# Mutating a nanobody against a diatom CAP10 domain protein

The target is a glycosyl transferase CAP10 domain-containing protein from Bacillariophyta.

Target sequence: MAVWRGSMTGLDWMAMEQLPPSEREGLSDQDLCLRYSERCRLVYETNRPGSSGLVNAGMTDLLEGQIPEVINGVNLIKGEMSVAEQMRFKAIISIQGNDVASGLKWSLFSKSVVIMPPPTVTSWAMEELLVPWVHYVPLEDIGKIDERVKWVRDHDEESKRIAERATLWIWDMFFHPDASGDEVEVKAGIVRRYAQYFAEWKDA

Starting nanobody, numbered sequentially rather than by an antibody scheme: EVQLVESGGGLVQAGGSLRLSCAASGSISSARRMGWYRQAPGKQRVVVASISSDGSTYYSNSVKGRFTISRDNAKNTVYLQMNSLKPEDTAVYYCWLLTRAFRQYWGQGTQVTVSS

This is the structural model for those sequences.
């Protein structure tokens, strides 16, 4: 139903390092995974016993290496999956690591709907123009992943329209002849084109 | 605090072997994990192999089957046996230690150069 594949990056060292050393010594590997890494939490929660089976999530490697491969009997590694294989899923999950997720561009361009946490304004140029429920299905809490995947399953036509709007956004951002312009002018042009698109959408 | 000193790097022909050693200034038996990272020019530092306190190991896909990590708690030393070396293995290799409090310590690095 939904898929995620990626490296283990994006551990929130700053938040963890704010804890007193005695509290840090009390943390388990599971605490590190569930509290300080969205990627780790996604993979752990969707692969533990009793999970729904709606989400096929796994690490391709432990790139940064601080989180172990197995936590409480749950193996976090699933190996690589090609872009073509991932595009067969109804939904593609996207989660930032240390920077913008490397697959975000192609996933937004795909026919699959993207489920992702709302992007931060400092991590990727132009992603502040992505609108929740317009270009992607928002995931404010990794714990709601099953709810969001069920929503996509139950709203197939609306999910297809979200994916289509994301594809048009990517085309305008990266492939339109004017995409090499000044960032401010490119953003303004995208907003004007999407305003026209939404007017047509409302009338359809 | 903890100091890590690497040794065993150098120049080797493709197909050859090297053994890296990392001596720690304190007991490694209580460390949560130890391991080796590497950084090629212009690339990010990435994990090569790690070993947890319970002895379980991890290897990146690029080295699995060719490299072996081990440790000797009595000598406070961790080793990386590197076999079947390839030019792609050329990098600075860093020893790494993760404490019980999730504090990271790094060695200064040792250069490994694999010529073809």
């Amino acid at each position: 139903m939904a898929v995620w594949r990626g490296s283990m990056t994006g551990l929130d060292w700053m938040a963890m390092e704010q804890l007193p050393p005695s509290e840090r010594e009390g943390l388990s590997d599971q605490d590190l995974c569930l509290r300080y890494s969205e990627r780790c939490r996604l993979v752990y929660e969707t692969n533990r016993p009793g999970s729904s089976g709606l989400v096929n999530a796994g690490m391709t490697d432990l790139l940064e290496g601080q989180i172990p491969e197995v936590i409480n009997g749950v193996n976090l590694i699933k190996g690589e999956m090609s872009v073509a294989e991932q595009m067969r899923f109804k939904a593609i999950i996207s989660i930032q690591g240390n920077d913008v997720a490397s697959g975000l561009k192609w996933s937004l361009f795909s026919k699959s709907v993207v489920i992702m946490p709302p992007p931060t304004v400092t991590s990727w140029a132009m992603e502040e123009l992505l609108v929740p429920w317009v270009h992607y299905v928002p995931l404010e809490d990794i714990g709601k992943i099953d709810e969001r995947v069920k929503w996509v399953r139950d709203h197939d036509e609306e999910s297809k329209r979200i994916a289509e709007r994301a594809t048009l956004w990517i085309w305008d951002m990266f492939f339109h002849p004017d995409a090499s312009g000044d960032e401010v002018e490119v953003k303004a042009g995208i907003v004007r084109r999407y305003a026209q698109y939404f007017a047509e959408w409302k009338d359809a | 605090e903890v100091q890590l000193v690497e040794s065993g790097g150098g120049l080797v022909q493709a197909g050859g072997s090297l053994r890296l050693s990392c001596a720690a200034s304190g007991s490694i038996s209580s460390a949560r994990r130890m391991g080796w990272y590497r950084q090629a020019p212009g690339k990010q530092r990435v994990v090569v192999a790690s070993i947890s306190s319970d002895g379980s190991t991890y290897y990146s896909n690029s080295v699995k089957g060719r490299f072996t990590i081990s440790r000797d708690n009595a000598k406070n030393t961790v080793y990386l046996q590197m076999n079947s070396l390839k030019p792609e293995d050329t990098a600075v290799y860093y020893c790494w230690l993760l404490t019980r409090a999730f504090r990271q310590y790094w060695g200064q690095g040792t250069q490994v150069t694999v010529s073809s």

All structures and changes in binding described here come from computation, not experiment.

## Step 1: Y58→L and R100→S

This pair comes out far behind the starting design in the prediction. In that parent, binder Y58 in CDR2 hydrogen-bonds to the backbone of target L62 and rests against L62 and E69, while binder R100 in CDR3 only grazes the target. The variant cannot be placed reliably, so contacts do not reveal which mutation is responsible.

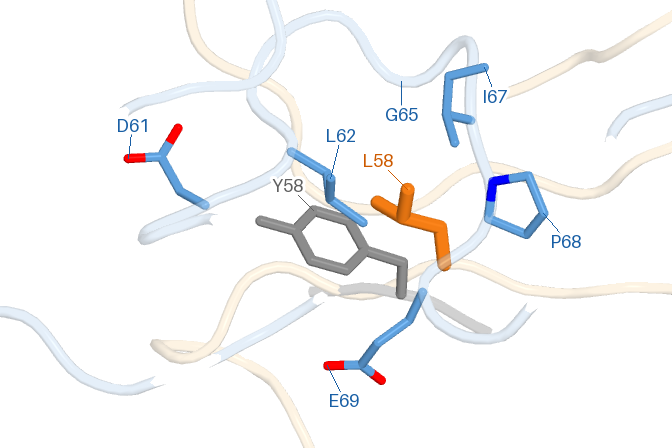
Y58→L near target L62 and E69, with the old side chain gray, the new one orange and target residues blue. In every panel, a dashed line is a polar contact in that particular model; a bond that most other predictions lack is treated as absent in the text.

## Step 2: R32→S, R100→S and F102→R

These mutations are predicted to destabilize the complex greatly, leaving its arrangement uncertain. In the parent, R32 in CDR1 hydrogen-bonds to the backbone of target L27, and F102 in CDR3 lies against target M16, L27 and L32. Putting a charge on that nonpolar patch is plausibly part of the cost.

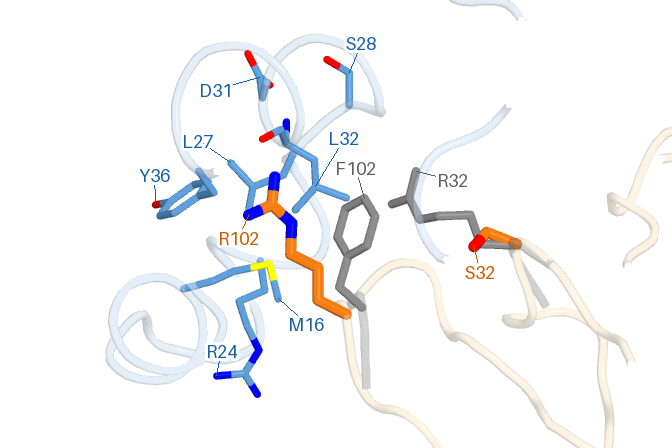
F102→R and R32→S, overlaid on the parent's pose near target M16, L27 and L32.

## Step 3: F102→L and R103→E

The variant comes out far ahead in the prediction and becomes the parent. Binder R103 sits close to target R24, pairing like charges, and glutamate probably relieves that repulsion despite making little contact itself. Binder L102 stays against target L32 and trades M16 and L27 for R24. Elsewhere, framework Y37 moves its hydrogen bond from the backbone of target E64 to that of G65. Either mutation could supply most of the gain.

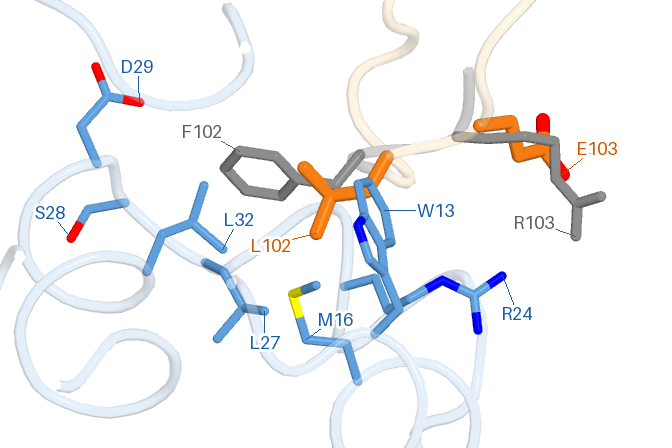
F102→L and R103→E beside target M16, R24 and L32.

## Step 4: R33→A, M34→L and S52→Y

Together these are predicted to stabilize the complex, and all are carried forward. Shortening binder R33 gives up a salt bridge with target D29, backbone hydrogen bonds at target G65 and Q66, and contact with P68. However, Y52 in CDR2 reaches further than serine, bonding to the backbone of target G65 and covering I67 and P68. It may be taking over the arginine's hold on this loop. Binder position 34 makes no lasting contact before or after.

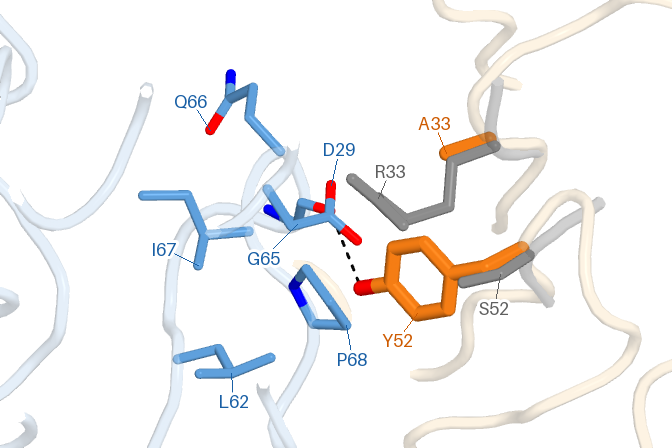
R33→A and S52→Y with target D29, G65, I67 and P68.

## Step 5: Y52→F and W96→L

In the prediction, this variant falls behind the parent. Binder F52 still covers target I67 and P68 but lacks the hydroxyl to bond with G65. In CDR3, W96 lies against target G65 and Q66, whereas the smaller leucine scarcely reaches Q66. Either loss could matter, and a new bond from binder S50 to the target G65 backbone apparently does not compensate.

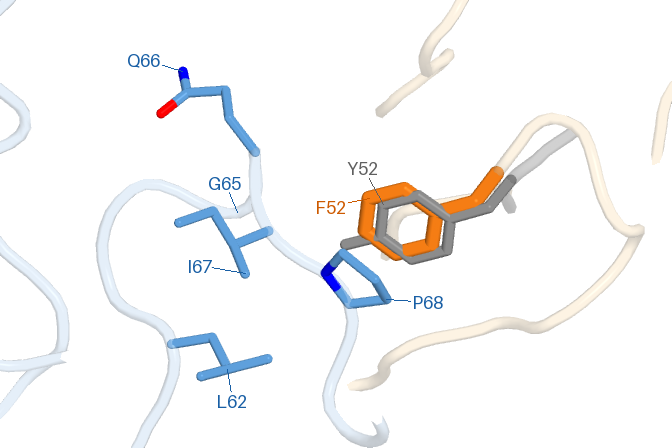
Y52→F beside target G65, Q66, I67 and P68.

## Step 6: R32→F, T57→N and E103→A

Strong destabilization is predicted, with no dependable model of the complex. In the current parent, R32 forms a salt bridge with target D29 and hydrogen-bonds to the backbones of target R24 and L27. Phenylalanine can do neither. Binder T57 and E103 make little or no contact, so R32→F is the likeliest cause.

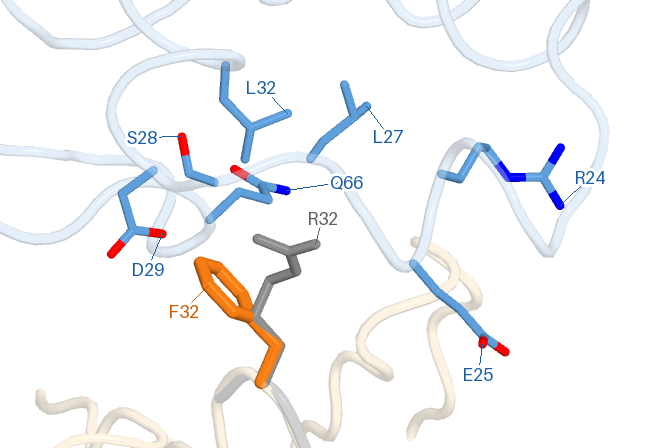
R32→F, superimposed on the parent's pose near target R24, L27 and D29.

## Step 7: A33→S, R100→Y and A101→R

This combination comes out behind in the prediction. Binder R101 keeps its backbone bond to target R24 and adds a salt bridge with target E25 and contact with P21. But binder Y100 loses the arginine's close fit against target E25, and binder R32 loses its bond to target R24. Binder position 33 remains marginal. A new salt bridge may not repay disturbances around it.

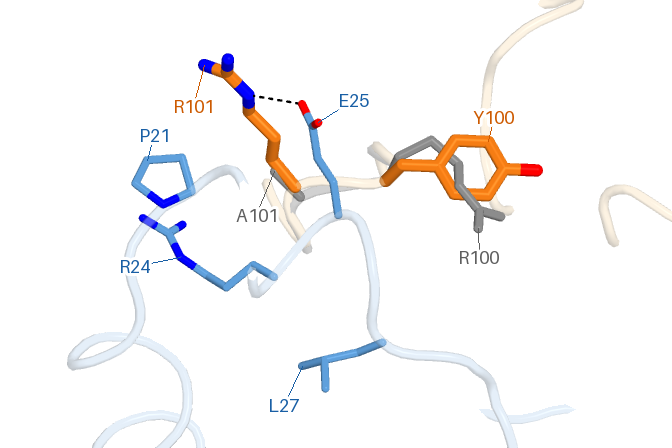
A101→R and R100→Y near target P21, R24 and E25.

## Step 8: Y58→S and L102→I

The pair is predicted to stabilize the complex, giving a new parent. Binder I102, branched closer to the backbone than leucine, retains target M16, R24 and L32 and adds W13. Binder S58 loses the tyrosine's contacts with target L62 but still meets E69.

Other binder residues gain too: Y37 bonds to target E64, V47 meets target L62, and Y52 bonds to the backbone of target I67. A closer nonpolar fit and more room for the target loop are both possible explanations.

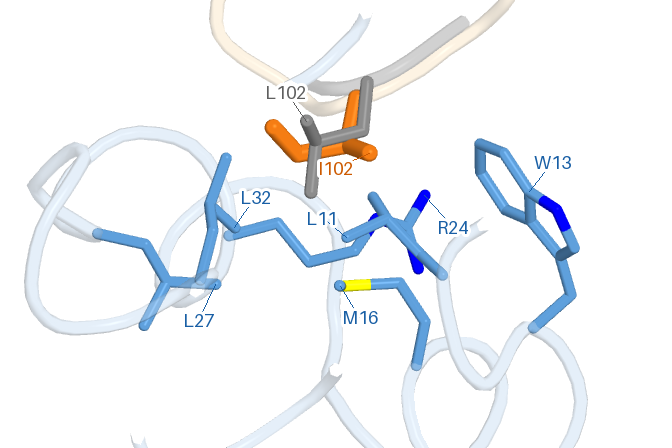
L102→I among target W13, M16, R24 and L32.

## Step 9: Y59→D and W96→N

These mutations are predicted to destabilize the complex and are dropped. Binder N96 loses the tryptophan's contact with target G65 and Q66, and the bonds from binder Q104 to target Q66 and binder Y37 to target E64 disappear. Binder position 59 remains peripheral, but aspartate there brings negative charge near target D61 and E69, which may add repulsion.

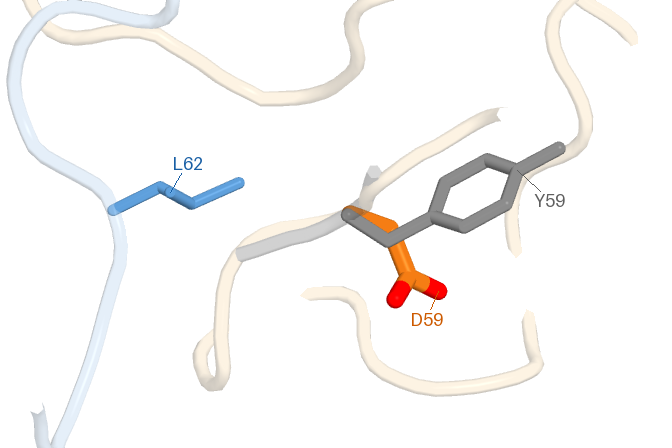
Y59→D near target L62.

## Step 10: R32→K, S50→Q and S58→H

The prediction puts this variant far behind and cannot settle on its placement. Lysine keeps the charge of binder R32 but lacks the branched group that can bridge target D29 and the nearby backbone. Larger replacements for binder S50 and S58 might also crowd target G65 and E69. Both ideas rest on the parent's structure alone.

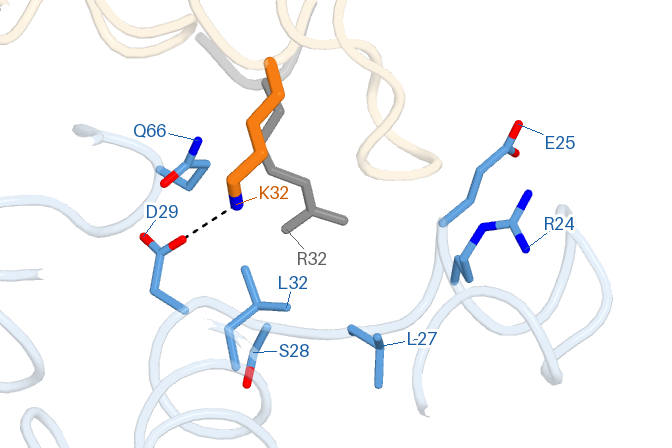
R32→K with target R24, L27 and D29.

## Step 11: R32→N, Y52→S and A101→L

A large loss of stability is predicted, and no trustworthy bound structure emerges. Binder N32 is uncharged and probably too short to reach target D29, while S52 has no ring to cover target I67 and P68. Binder L101 adds bulk where alanine meets target P21, with unknown effect.

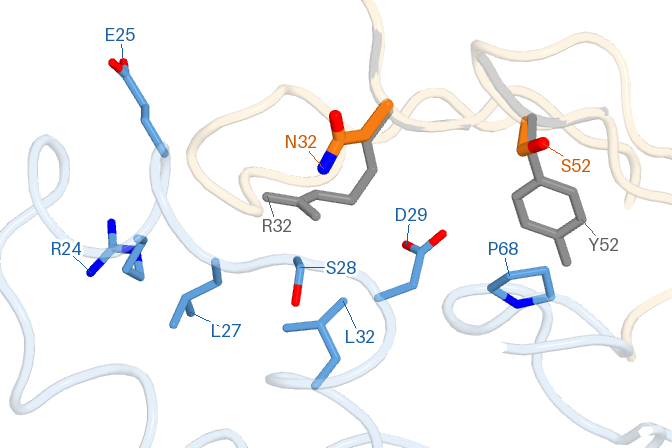
R32→N and Y52→S, placed on the parent's pose near target L27, D29 and P68.

## Step 12: S50→N, S58→Y and R100→K

This set finishes far behind the parent in the prediction. Binder Y58 regains its contacts with target L62, and N50 bonds to the backbone of target G65. Meanwhile, binder Y37 loses its bonds to target E64 and G65, and V47 leaves target L62. Binder K100 touches target E25 without the arginine's backbone bond. The larger CDR2 residues may displace framework contacts, though these exchanges do not clearly explain so large a drop.

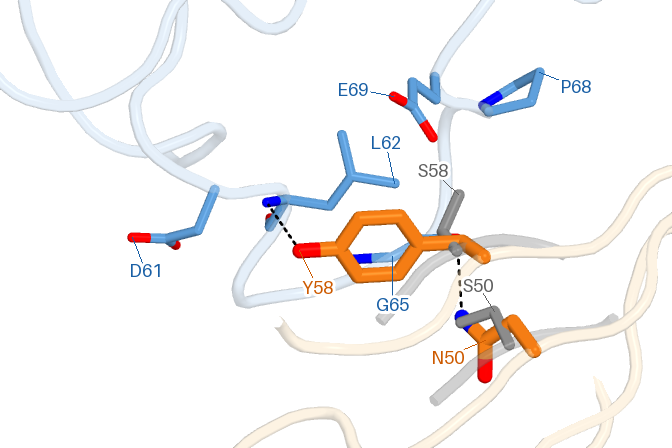
S58→Y and S50→N beside target L62, G65 and E69.

## Step 13: R32→S and Y52→S

The two serines are predicted to destabilize the complex severely, and its geometry is unresolved. They probably weaken separate anchors at once: binder R32's hold around target D29, and binder Y52's hold on target G65, I67 and P68.

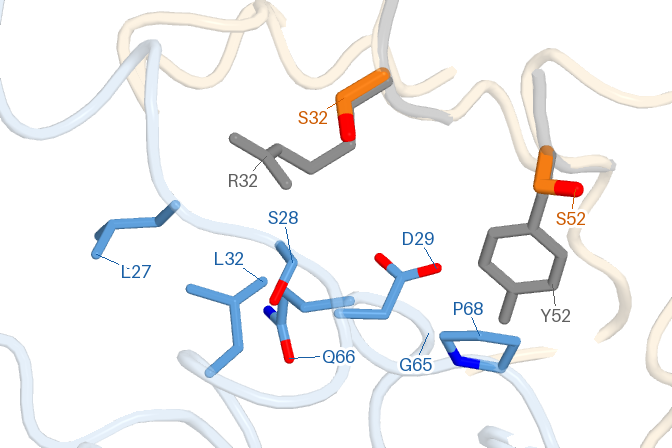
R32→S and Y52→S, overlaid on the parent's pose near target D29, G65 and P68.

## Step 14: R32→N, Y52→S and R100→S

The variant lands far behind in the prediction, again without a reliable placement. Besides changing the same anchors, it removes the binder R100 side chain that bonds to the backbone of target E25. Any added cost cannot be separated out.

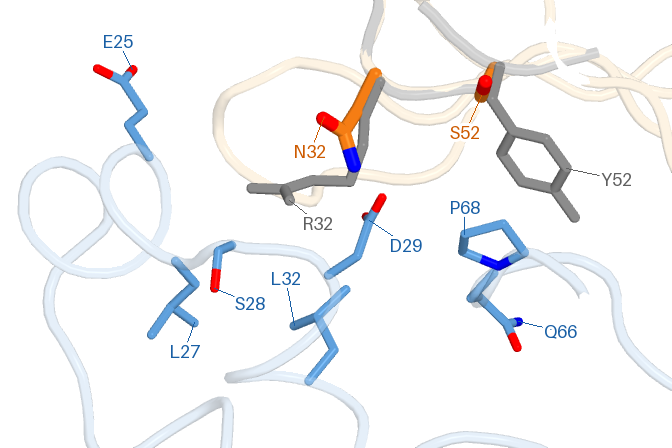
R32→N and Y52→S, superimposed on the parent's pose near target E25, D29 and P68.

## Step 15: Y52→W and I102→R

This pair is predicted to destabilize the complex sharply and yields no credible bound model. As in step 2, arginine at binder position 102 would face a largely nonpolar patch beside the positive target R24. Binder W52 is bulkier than tyrosine and lacks its hydroxyl, so it may also fit poorly.

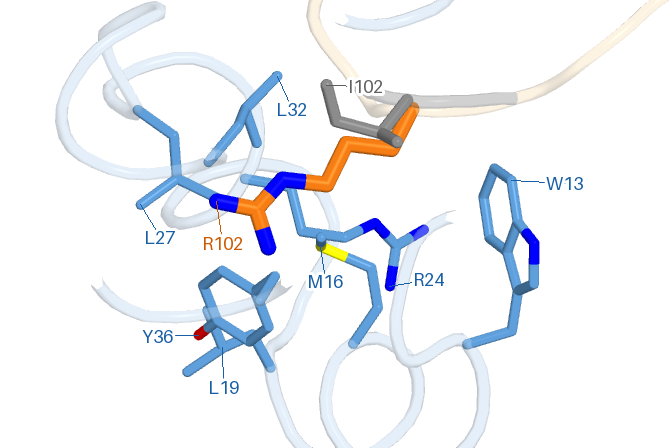
I102→R, placed on the parent's pose among target W13, M16, R24 and L32.

## Step 16: R32→G, Y52→K and S58→Y

These mutations come out far behind in the prediction, so the parent stands. Glycine removes the binder side chain that pairs with target D29, lysine replaces the ring over target P68, and tyrosine restores bulk near target E69. With the variant's placement uncertain, their shares of the loss are unknown.

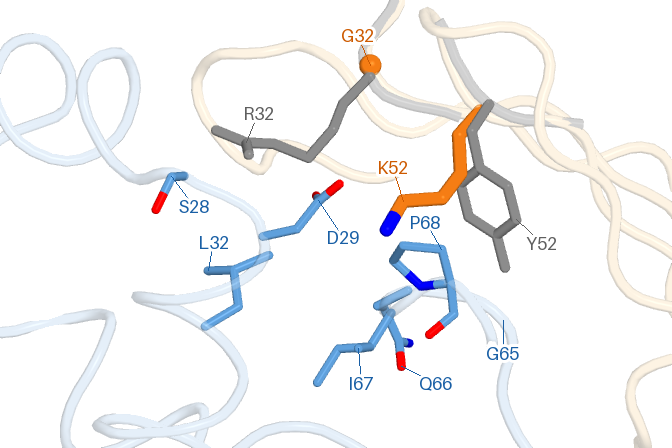
Y52→K and R32→G, overlaid on the parent's pose near target D29, I67 and P68.

## The resulting design

The best design overall comes from step 8 and is far ahead of the start in the prediction, with a confidently modelled interface. It carries R33→A, M34→L, S52→Y, Y58→S, F102→I and R103→E.

Final sequence: EVQLVESGGGLVQAGGSLRLSCAASGSISSARALGWYRQAPGKQRVVVASIYSDGSTSYSNSVKGRFTISRDNAKNTVYLQMNSLKPEDTAVYYCWLLTRAIEQYWGQGTQVTVSS

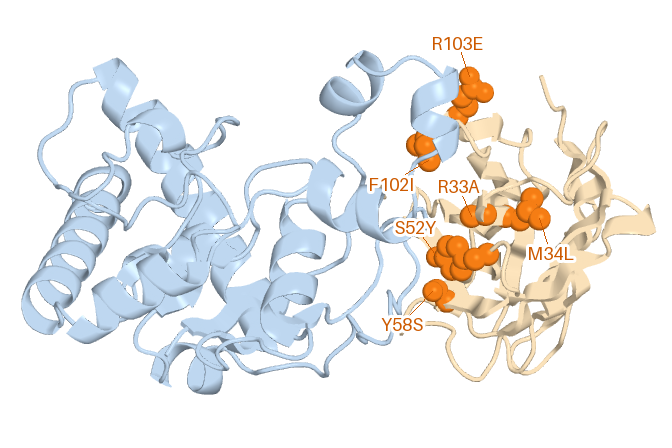
The whole final complex, with the target pale blue, the binder pale orange and side chains that differ from the start as orange spheres.

## What this target wants from a binder

Because mutations always come in groups here, preferences at single positions are inferences. On one side of the site, the predictions favor arginine at binder position 32, joining target D29 and the R24 and L27 backbones. They also favor an aliphatic residue such as isoleucine at 102, against target W13, M16 and L32, and glutamate over arginine at 103. Every variant that replaces binder R100, beside target E25, falls behind.

Along the target loop from L62 to E69, the predictions favor binder Y52 for its ring and hydroxyl, W96 for its broad surface, and small residues at 33, 50 and 58. Binder Y37, V46, V47 and Q104 complete the grip on this loop.

The predictions argue against replacing binder R32, placing positive charge at 102 or 103, shrinking Y52 or W96, and adding CDR2 contacts at the expense of those the framework already makes.